The target is a TRAM domain-containing protein from a viral metagenome.

Target sequence, possibly a single domain of the protein: MKGDRIQVRAIRGKEGSIVSRLPDGKIVLFSKIDPLSANIKINDVVEGEIMYDTSKYIVLKPNTIISTTEPILLEGQLHLDADGSAFVNIEENSINEYRGAIEDGKKVRVEI

Starting nanobody, numbered sequentially along the chain: QVQLQESGGGLVAAGGSLRLSCAASGNTISINIMGWYRQAPGKERELVASIDTGGSTYYADSVKGRFTISRDNAKNTVYLAMASLKPEDTAVYYCAAAKDPGSVDVRYFSEIVDYWGQGTQVTVSS

Backbone model:
């Protein structure tokens, strides 16, 4: 709703844009007129004010980047092999939302 | 309802030029971003260029310096001037439009597209 203040986590959108999504999947775009929008990076947590709320999207005026160190959460399926090895098959959509913030070979911790 | 009518496609030799046009008609109030996509055989549709009513533009890296998007706000018409055409530019080119209150950056166009044209074929021969 216009004027409401919300917190959102920045993710990768189409064409390499930086966007967010509400829990119901509605896309959040950062206002072009606010210069703070250019400083937002993937996985930042941003607090802002809703400028425009349409049936398809929200335009958010960012007020503060309140966190840049949140863990990246990836979704996948755990596979346990009979030889005692295990791996997680991470969903491509999950990886794509954070591409640019993760690197091949990065050491990770898995929580279940 | 908004209708988008493309024109200007065709066959052109490599290195040549072509100009696409797309006119929007119907309920065009708040059509603030218009643009061009293309889809080559066997590939996903990709954004080529977009433009808002204020003249701000976005170009895909593959076309920067060769393609120019422009618009006539009074006619609700967008143009794509294509120069230095290459065989890899061969595709169906689609006009697209989005309703927007004027606060959305043109690079977000793919997130908010409302309307699509039927497409016009561009074929670049070697």
């Amino acid at each position: 709703m216009k004027g409401d203040r919300i917190q959102v986590r920045a993710i990768r959108g189409k064409e390499g844009s930086i966007v967010s999504r509400l829990p119901d999947g509605k896309i959040v775009l950062f206002s072009k007129i606010d210069p703070l929008s250019a400083n937002i990076k993937i996985n930042d947590v941003v607090e802002g004010e809703i400028m425009y709320d349409t049936s398809k999207y929200i335009v958010l005026k960012p007020n503060t980047i309140i966190s840049t160190t949140e863990p990246i959460l990836l979704e996948g399926q755990l596979h346990l092999d009979a030889d005692g090895s295990a791996f997680v098959n991470i969903e491509e959509n999950s990886i794509n939302e954070y591409r640019g913030a993760i690197e091949d070979g990065k050491k990770v911790r898995v929580e279940i | 309802q908004v209708q988008l009518q493309e024109s200007g496609g065709g066959l052109v030799a490599a290195g040549g030029s072509l100009r696409l046009s797309c006119a929007a008609s119907g309920n065009t109030i708040s059509i603030n971003i218009m643009g061009w996509y293309r889809q080559a055989p066997g590939k996903e549709r990709e954004l080529v260029a977009s433009i808002d009513t204020g003249g701000s533009t976005y170009y895909a890296d593959s076309v920067k310096g060769r393609f120019t998007i422009s618009r006539d706000n009074a006619k609700n018409t967008v143009y794509l001037a294509m120069a230095s055409l290459k065989p890899e530019d061969t595709a169906v080119y689609y006009c697209a439009a989005a309703k927007d209150p004027g606060s959305v950056d043109v690079r977000y166009f793919s997130e908010i597209v409302d309307y699509w044209g039927q497409g016009t074929q561009v074929t670049v021969s070697s």

All structures and outcomes here are computed predictions, and none has been checked by experiment.

## Mutant 1: Y108F

The modeled complex suggests that Y108F, in the nanobody's CDR3, loosens binding relative to the starting design. Y108 lays its ring against target S17, V19 and L29 and hydrogen-bonds to the backbone of target I18. Phenylalanine keeps the packing but loses that bond, so the hydroxyl probably matters. New contacts from binder Y58 and S110 to target E15 do not compensate, and the starting design remains the current lead.

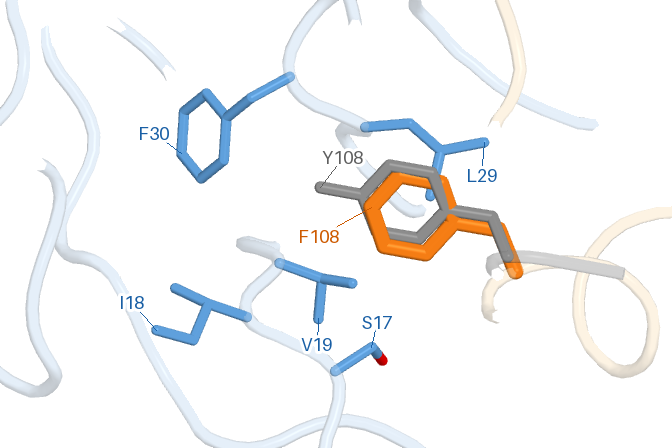
Y108F, with the old side chain in gray, the new one in orange, and target S17, I18, V19, L29 and F30 in blue. Each close-up shows one of several predicted models, with close polar atoms joined by dashes; the text follows the consensus of the predictions, so the two can differ.

## Mutant 2: K99F/S103P

K99F/S103P, both in CDR3, is likely a setback. In the current lead these residues work through their main chains, K99 bonding to target Y57 and S103 to the backbone of target K32. The mutant cannot be placed on the target with confidence. Proline lacks an amide hydrogen and restricts the backbone, which could upset the pairing with K32, but either mutation may be responsible.

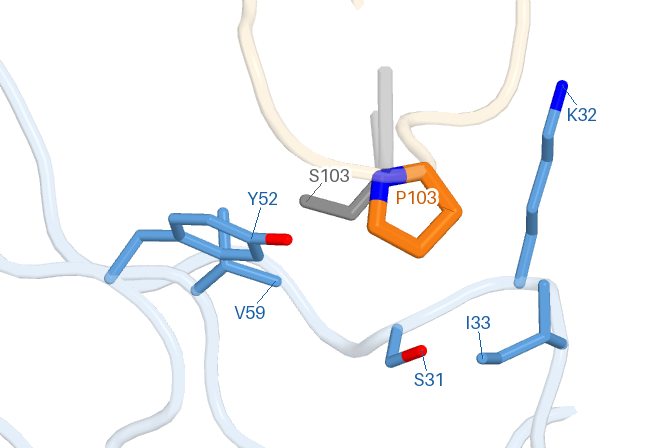
S103P beside target S31, K32, I33, Y52 and V59.

## Mutant 3: Y108K

The Y108K mutant's affinity is estimated to be far lower than that of the current lead. No reliable binding geometry emerges, so we can only reason from the tyrosine's contacts. Lysine removes the ring and would bring a charge toward the nonpolar V19 and L29 of the target, which may be why it costs more than phenylalanine.

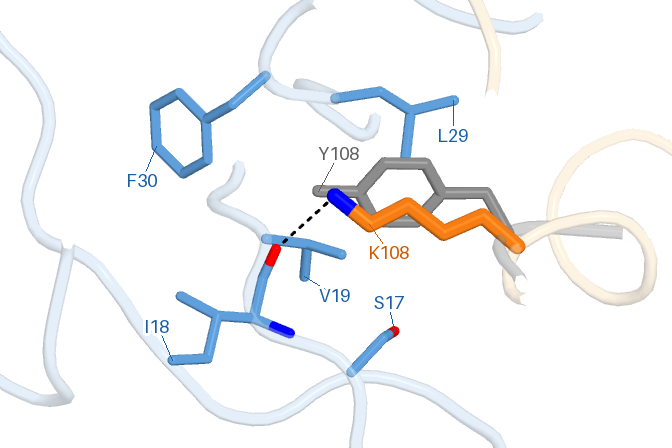
Y108K with target S17, I18, V19, L29 and F30.

## Mutant 4: S110Q

Modeling suggests that S110Q weakens binding compared with the current lead. This CDR3 serine rests against target K14, and with glutamine the position of the nanobody becomes uncertain. A longer neutral side chain may be awkward to accommodate here, though the contacts offer no firm explanation.

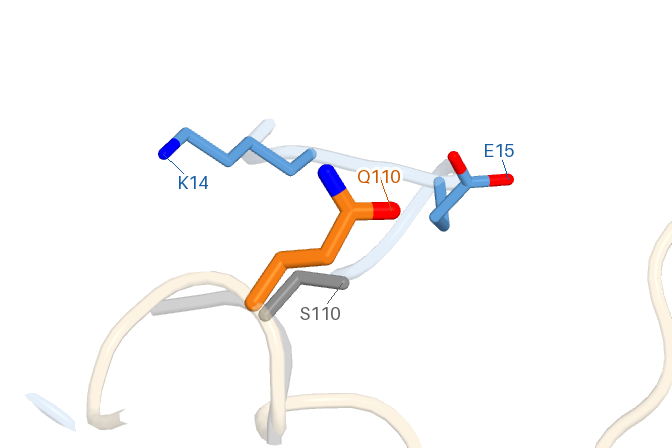
S110Q next to target K14 and E15.

## Mutant 5: S103E

S103E is likely a wash. Glutamate preserves the main-chain hydrogen bond to target K32, adds a bond to target S31, and leans against target I33 and Y52. The extra contacts bring no net gain, perhaps because partly shielding a carboxylate from water costs about as much as they return. The current lead keeps its serine.

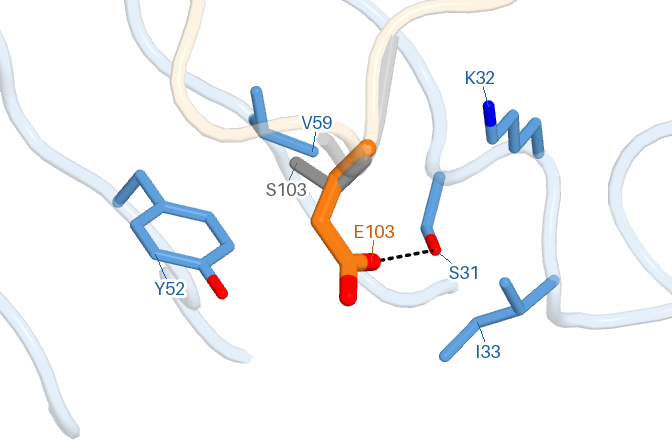
S103E among target S31, K32, I33, Y52 and V59.

## Mutant 6: D105V

Affinity with D105V is estimated to fall far below that of the current lead. D105, in CDR3, only grazes target K32, yet the valine mutant has no well-defined placement. So slight a contact does not explain so large a loss. The aspartate may help hold the loop in shape.

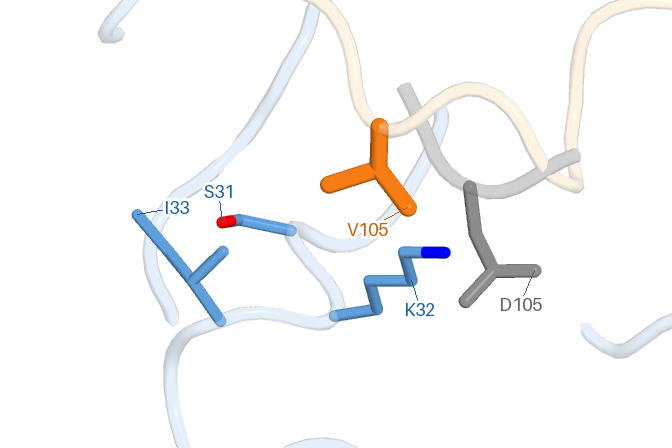
D105V near target S31, K32 and I33.

## Mutant 7: D100Y

The model points to looser binding with D100Y than with the current lead. D100 is another CDR3 aspartate at the margin of the interface, just brushing target Y57. A tyrosine could in principle stack with that ring, but the predicted complex is too uncertain to show it, and the cause of the loss stays open.

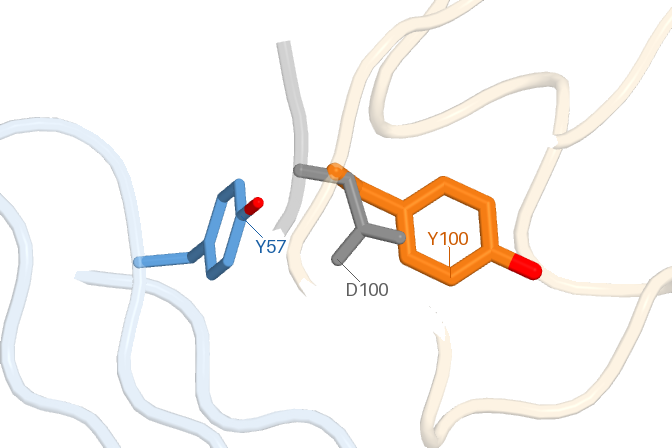
D100Y alongside target Y57.

## Mutant 8: D114I

D114I is likely a step backward. D114, near the end of CDR3, forms a salt bridge with target K56, whereas isoleucine hardly reaches that lysine. The hydrogen bond from the backbone of binder I112 to K56 also disappears. The aspartate plausibly both pairs with the charge and holds the lysine where the neighboring main chain can engage it.

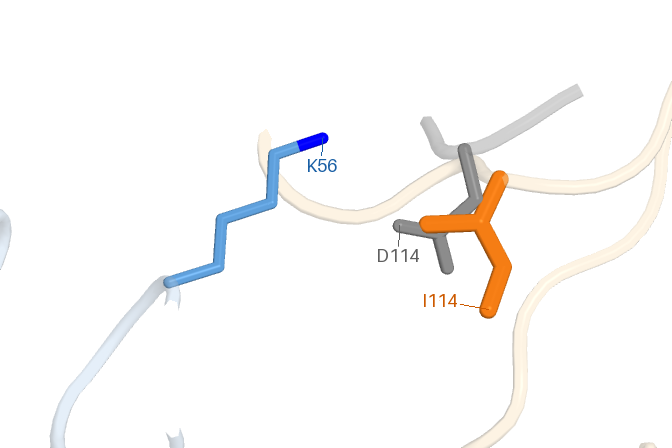
D114I opposite target K56.

## Mutant 9: E111D

The E111D mutant's estimated affinity is lower than the current lead's. E111, in CDR3, hydrogen-bonds to the backbone of target K14 and lies along target K14, I27 and L29. Aspartate has the same charge but is one methylene shorter, and it yields no dependable model of the complex. This suggests that reach and packing matter here, and that a negative charge is not enough.

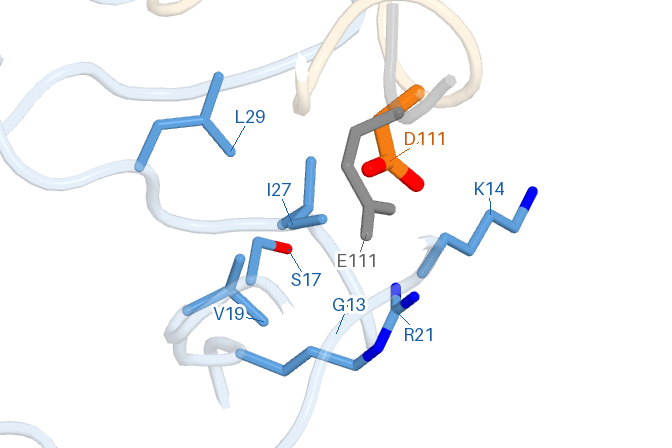
E111D with surrounding target residues, including K14, V19, I27 and L29.

## Mutant 10: Y108W

Modeling indicates that Y108W greatly loosens binding relative to the current lead. How the mutant would sit on the target is unresolved. Tryptophan is aromatic, but it is bulkier than tyrosine and carries its hydrogen-bond donor elsewhere, so it probably cannot fit against target V19 and L29 while bonding to the I18 backbone. Taken with phenylalanine and lysine, this argues for a site that needs both tyrosine's shape and its hydroxyl.

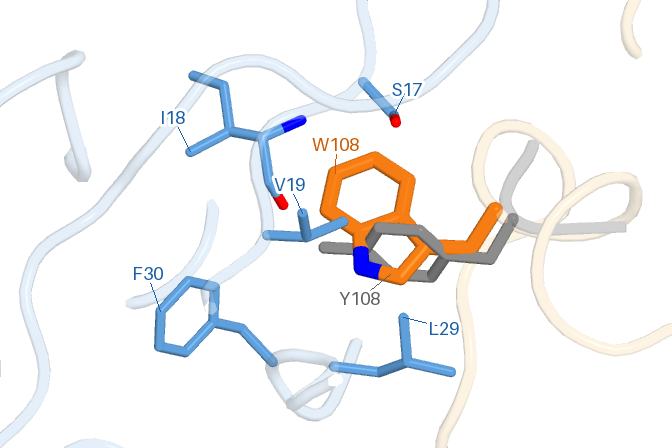
Y108W against target S17, I18, V19, L29 and F30.

## Mutant 11: E111S/I112F

E111S/I112F is likely a major setback. In the current lead, E111 spans target K14, I27 and L29, while its CDR3 neighbor I112 contacts target Y57 and bonds through its backbone to target K56. The double mutant settles into no convincing arrangement. Serine may be too short to replace the glutamate's packing, and phenylalanine may crowd Y57, but the two effects cannot be separated.

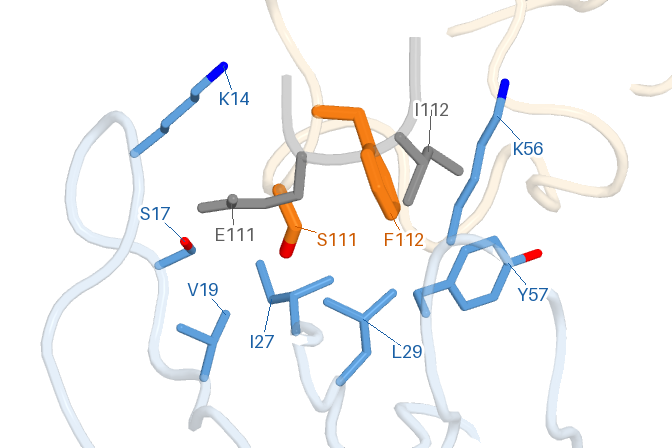
E111S/I112F with target residues including K14, I27, L29, K56 and Y57.

## Mutant 12: I112M

The I112M mutant's affinity is estimated to be higher than that of the current lead. Methionine keeps the contact with target Y57 and the backbone bond to target K56, and it also reaches target L29. Its flexible, unbranched side chain seems to suit this hydrophobic surface better.

The surroundings adjust too. Binder Y58 meets target E15, the backbone of binder S103 bonds to target S31, and binder V104 shifts from target L29 to V59. Meanwhile, target K14 loses its packing with binder S110 and its backbone bond to binder E111. I112M is carried forward as the current lead.

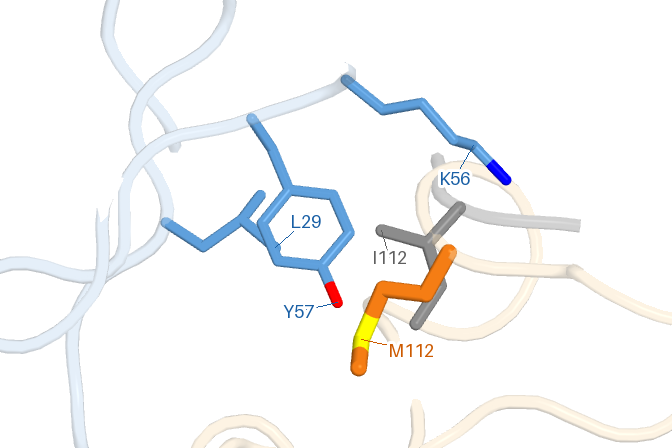
I112M beside target L29, K56 and Y57.

## Mutant 13: S110T

The prediction for S110T is much weaker binding than that of the current lead. With M112 in place, binder S110 hydrogen-bonds to target E15. Threonine retains a hydroxyl, yet the nanobody can no longer be positioned reliably. Branching next to the backbone may disturb this part of CDR3, although the contacts alone do not account for the size of the drop.

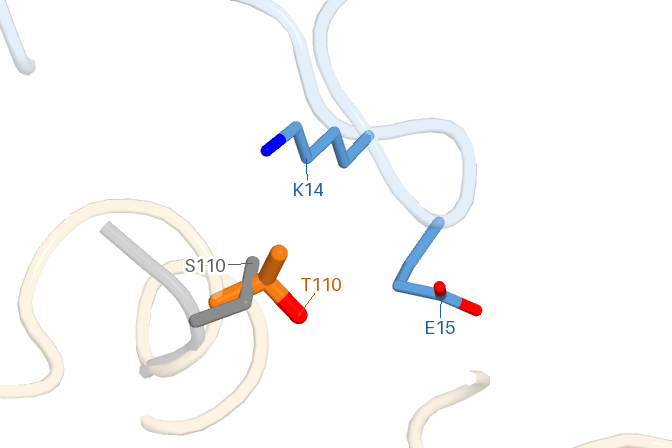
S110T near target K14 and E15.

## Mutant 14: E111Y

E111Y is likely a large improvement. In the current lead, the glutamate is left lying against target I27 and L29, nonpolar company for a charged group. Tyrosine keeps those contacts, extends the packing to target K14 and V19, and restores a hydrogen bond to the K14 backbone. A ring with a polar tip appears well matched to a hydrophobic patch bordered by exposed main chain, and the need for reach fits the loss with aspartate. The current lead now carries E111Y/I112M.

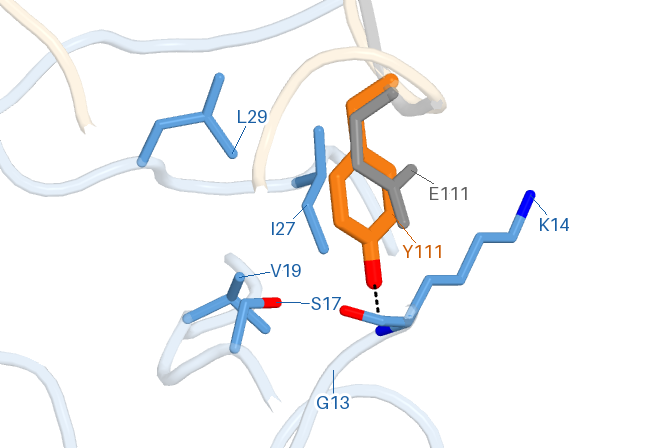
E111Y among target G13, K14, S17, V19, I27 and L29.

## Mutant 15: S110D

The S110D mutant's affinity is estimated to be close to that of the current lead. The serine's hydrogen bond to target E15 gives way to packing and a salt bridge with target K14. However, the new carboxylate also sits near the negative charge of E15, so attraction and repulsion may roughly cancel. The current lead is unchanged.

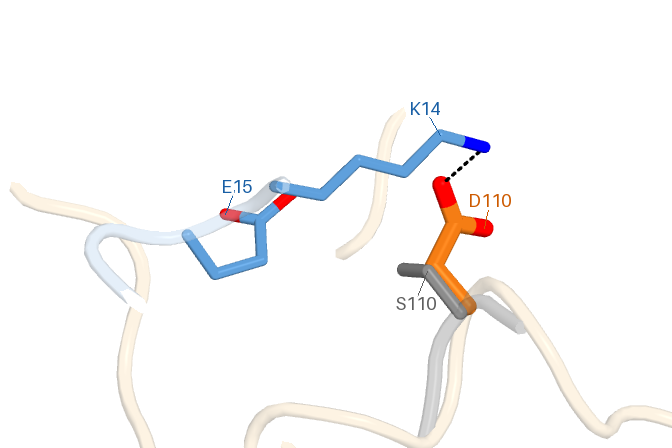
S110D with target K14 and E15.

## Mutant 16: Y58H/S110D

The modeled complex suggests that Y58H/S110D tightens binding over the current lead. In CDR2, Y58 simply rests against target E15, whereas histidine also hydrogen-bonds to it. D110 again trades the serine's bond to E15 for a salt bridge with target K14, but now without the close approach of like charges. Binder R107 also comes to lie against E15.

Since S110D alone is neutral, the histidine seems to make the difference, perhaps by holding E15 away from the aspartate. Y58H is not tested alone, so its benefit may depend on D110. Both mutations join the current lead.

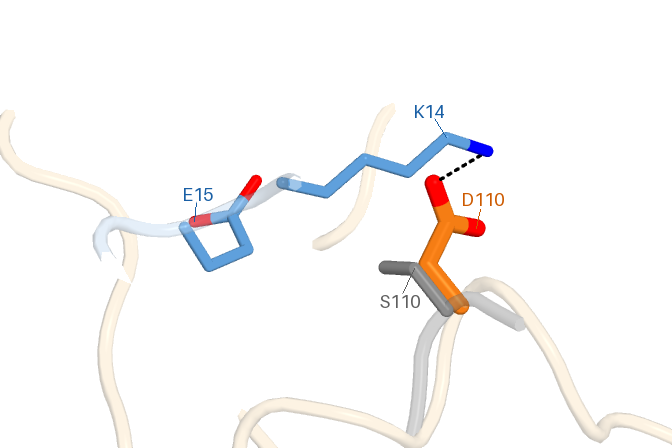
The S110D mutation of Y58H/S110D, beside target K14 and E15.

## Mutant 17: Y108F/Y111S

Y108F/Y111S is likely a severe setback. In the current lead both tyrosines cover target V19 and L29, with Y108 bonding to the target backbone at I18 and F30, and Y111 at K14. The mutant gives up the hydroxyl of one and the ring of the other, and its binding geometry is uncertain. Y108F is already unfavorable in the starting design and Y111S plausibly adds to the damage, but their shares here are unknown.

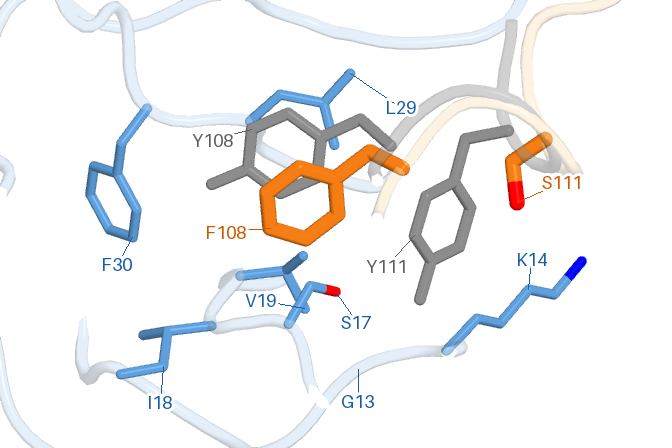
Y108F/Y111S laid onto the earlier design's pose, with target residues including K14, I18, V19, L29 and F30.

## Mutant 18: D105E

The D105E mutant's affinity is estimated to be far below the current lead's. Like the aspartate, glutamate makes only glancing contact with target K32. Elsewhere, binder D52 gains a salt bridge to K32, while target E15 loses its packing with binder R107 and ends up near the like charge of binder D110. These shifts may contribute, but they do not clearly explain so large a loss. With valine also faring badly, a specific role for aspartate in shaping the loop is a reasonable guess, and D105 stays.

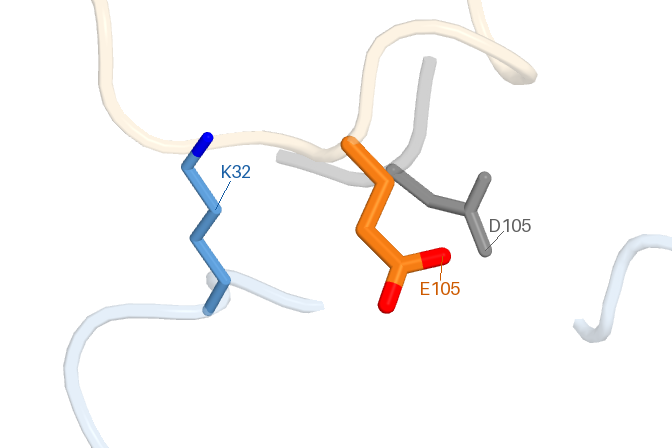
D105E next to target K32.

## What the target wants from a binder

The best design overall is mutant 16, which carries Y58H/S110D/E111Y/I112M. Its interface is modeled with confidence, and it is predicted to bind far better than the starting nanobody.

Final sequence: QVQLQESGGGLVAAGGSLRLSCAASGNTISINIMGWYRQAPGKERELVASIDTGGSTHYADSVKGRFTISRDNAKNTVYLAMASLKPEDTAVYYCAAAKDPGSVDVRYFDYMVDYWGQGTQVTVSS

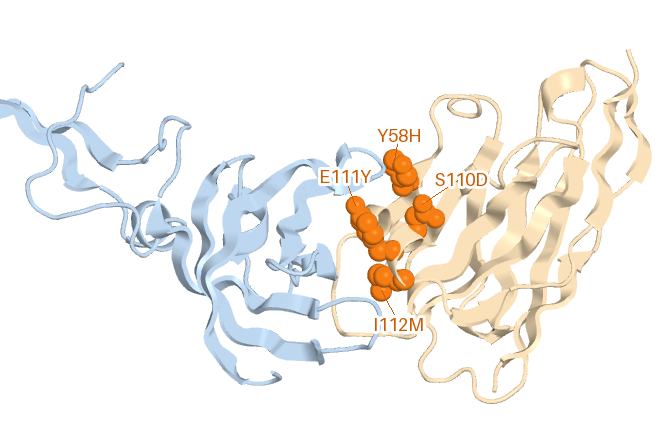
The whole final complex, with the target in pale blue, the binder in pale orange, and the side chains of Y58H/S110D/E111Y/I112M as orange spheres.

The predictions favor a CDR3 that covers the hydrophobic face of the target's strands, around V19, I27 and L29, while hydrogen-bonding to the adjacent backbone. Tyrosines at binder positions 108 and 111 do both jobs, and methionine at 112 extends the cover from target L29 to Y57.

Around that core, they favor polar partners for the target's charged residues. Binder D114 pairs with target K56, and binder H58 and D110 together accommodate target E15 and K14. Main-chain bonds from binder S103 to target S31 and K32, and from binder M112 and V113 to target K56, appear to secure the loop on either side.

The predictions argue against replacing binder Y108, even with another aromatic, and against a short side chain at 111, glutamine or threonine at 110, or loss of the charge at 114. They also favor keeping binder D100 and especially D105, whose replacement is costly in the models even though they scarcely meet the target.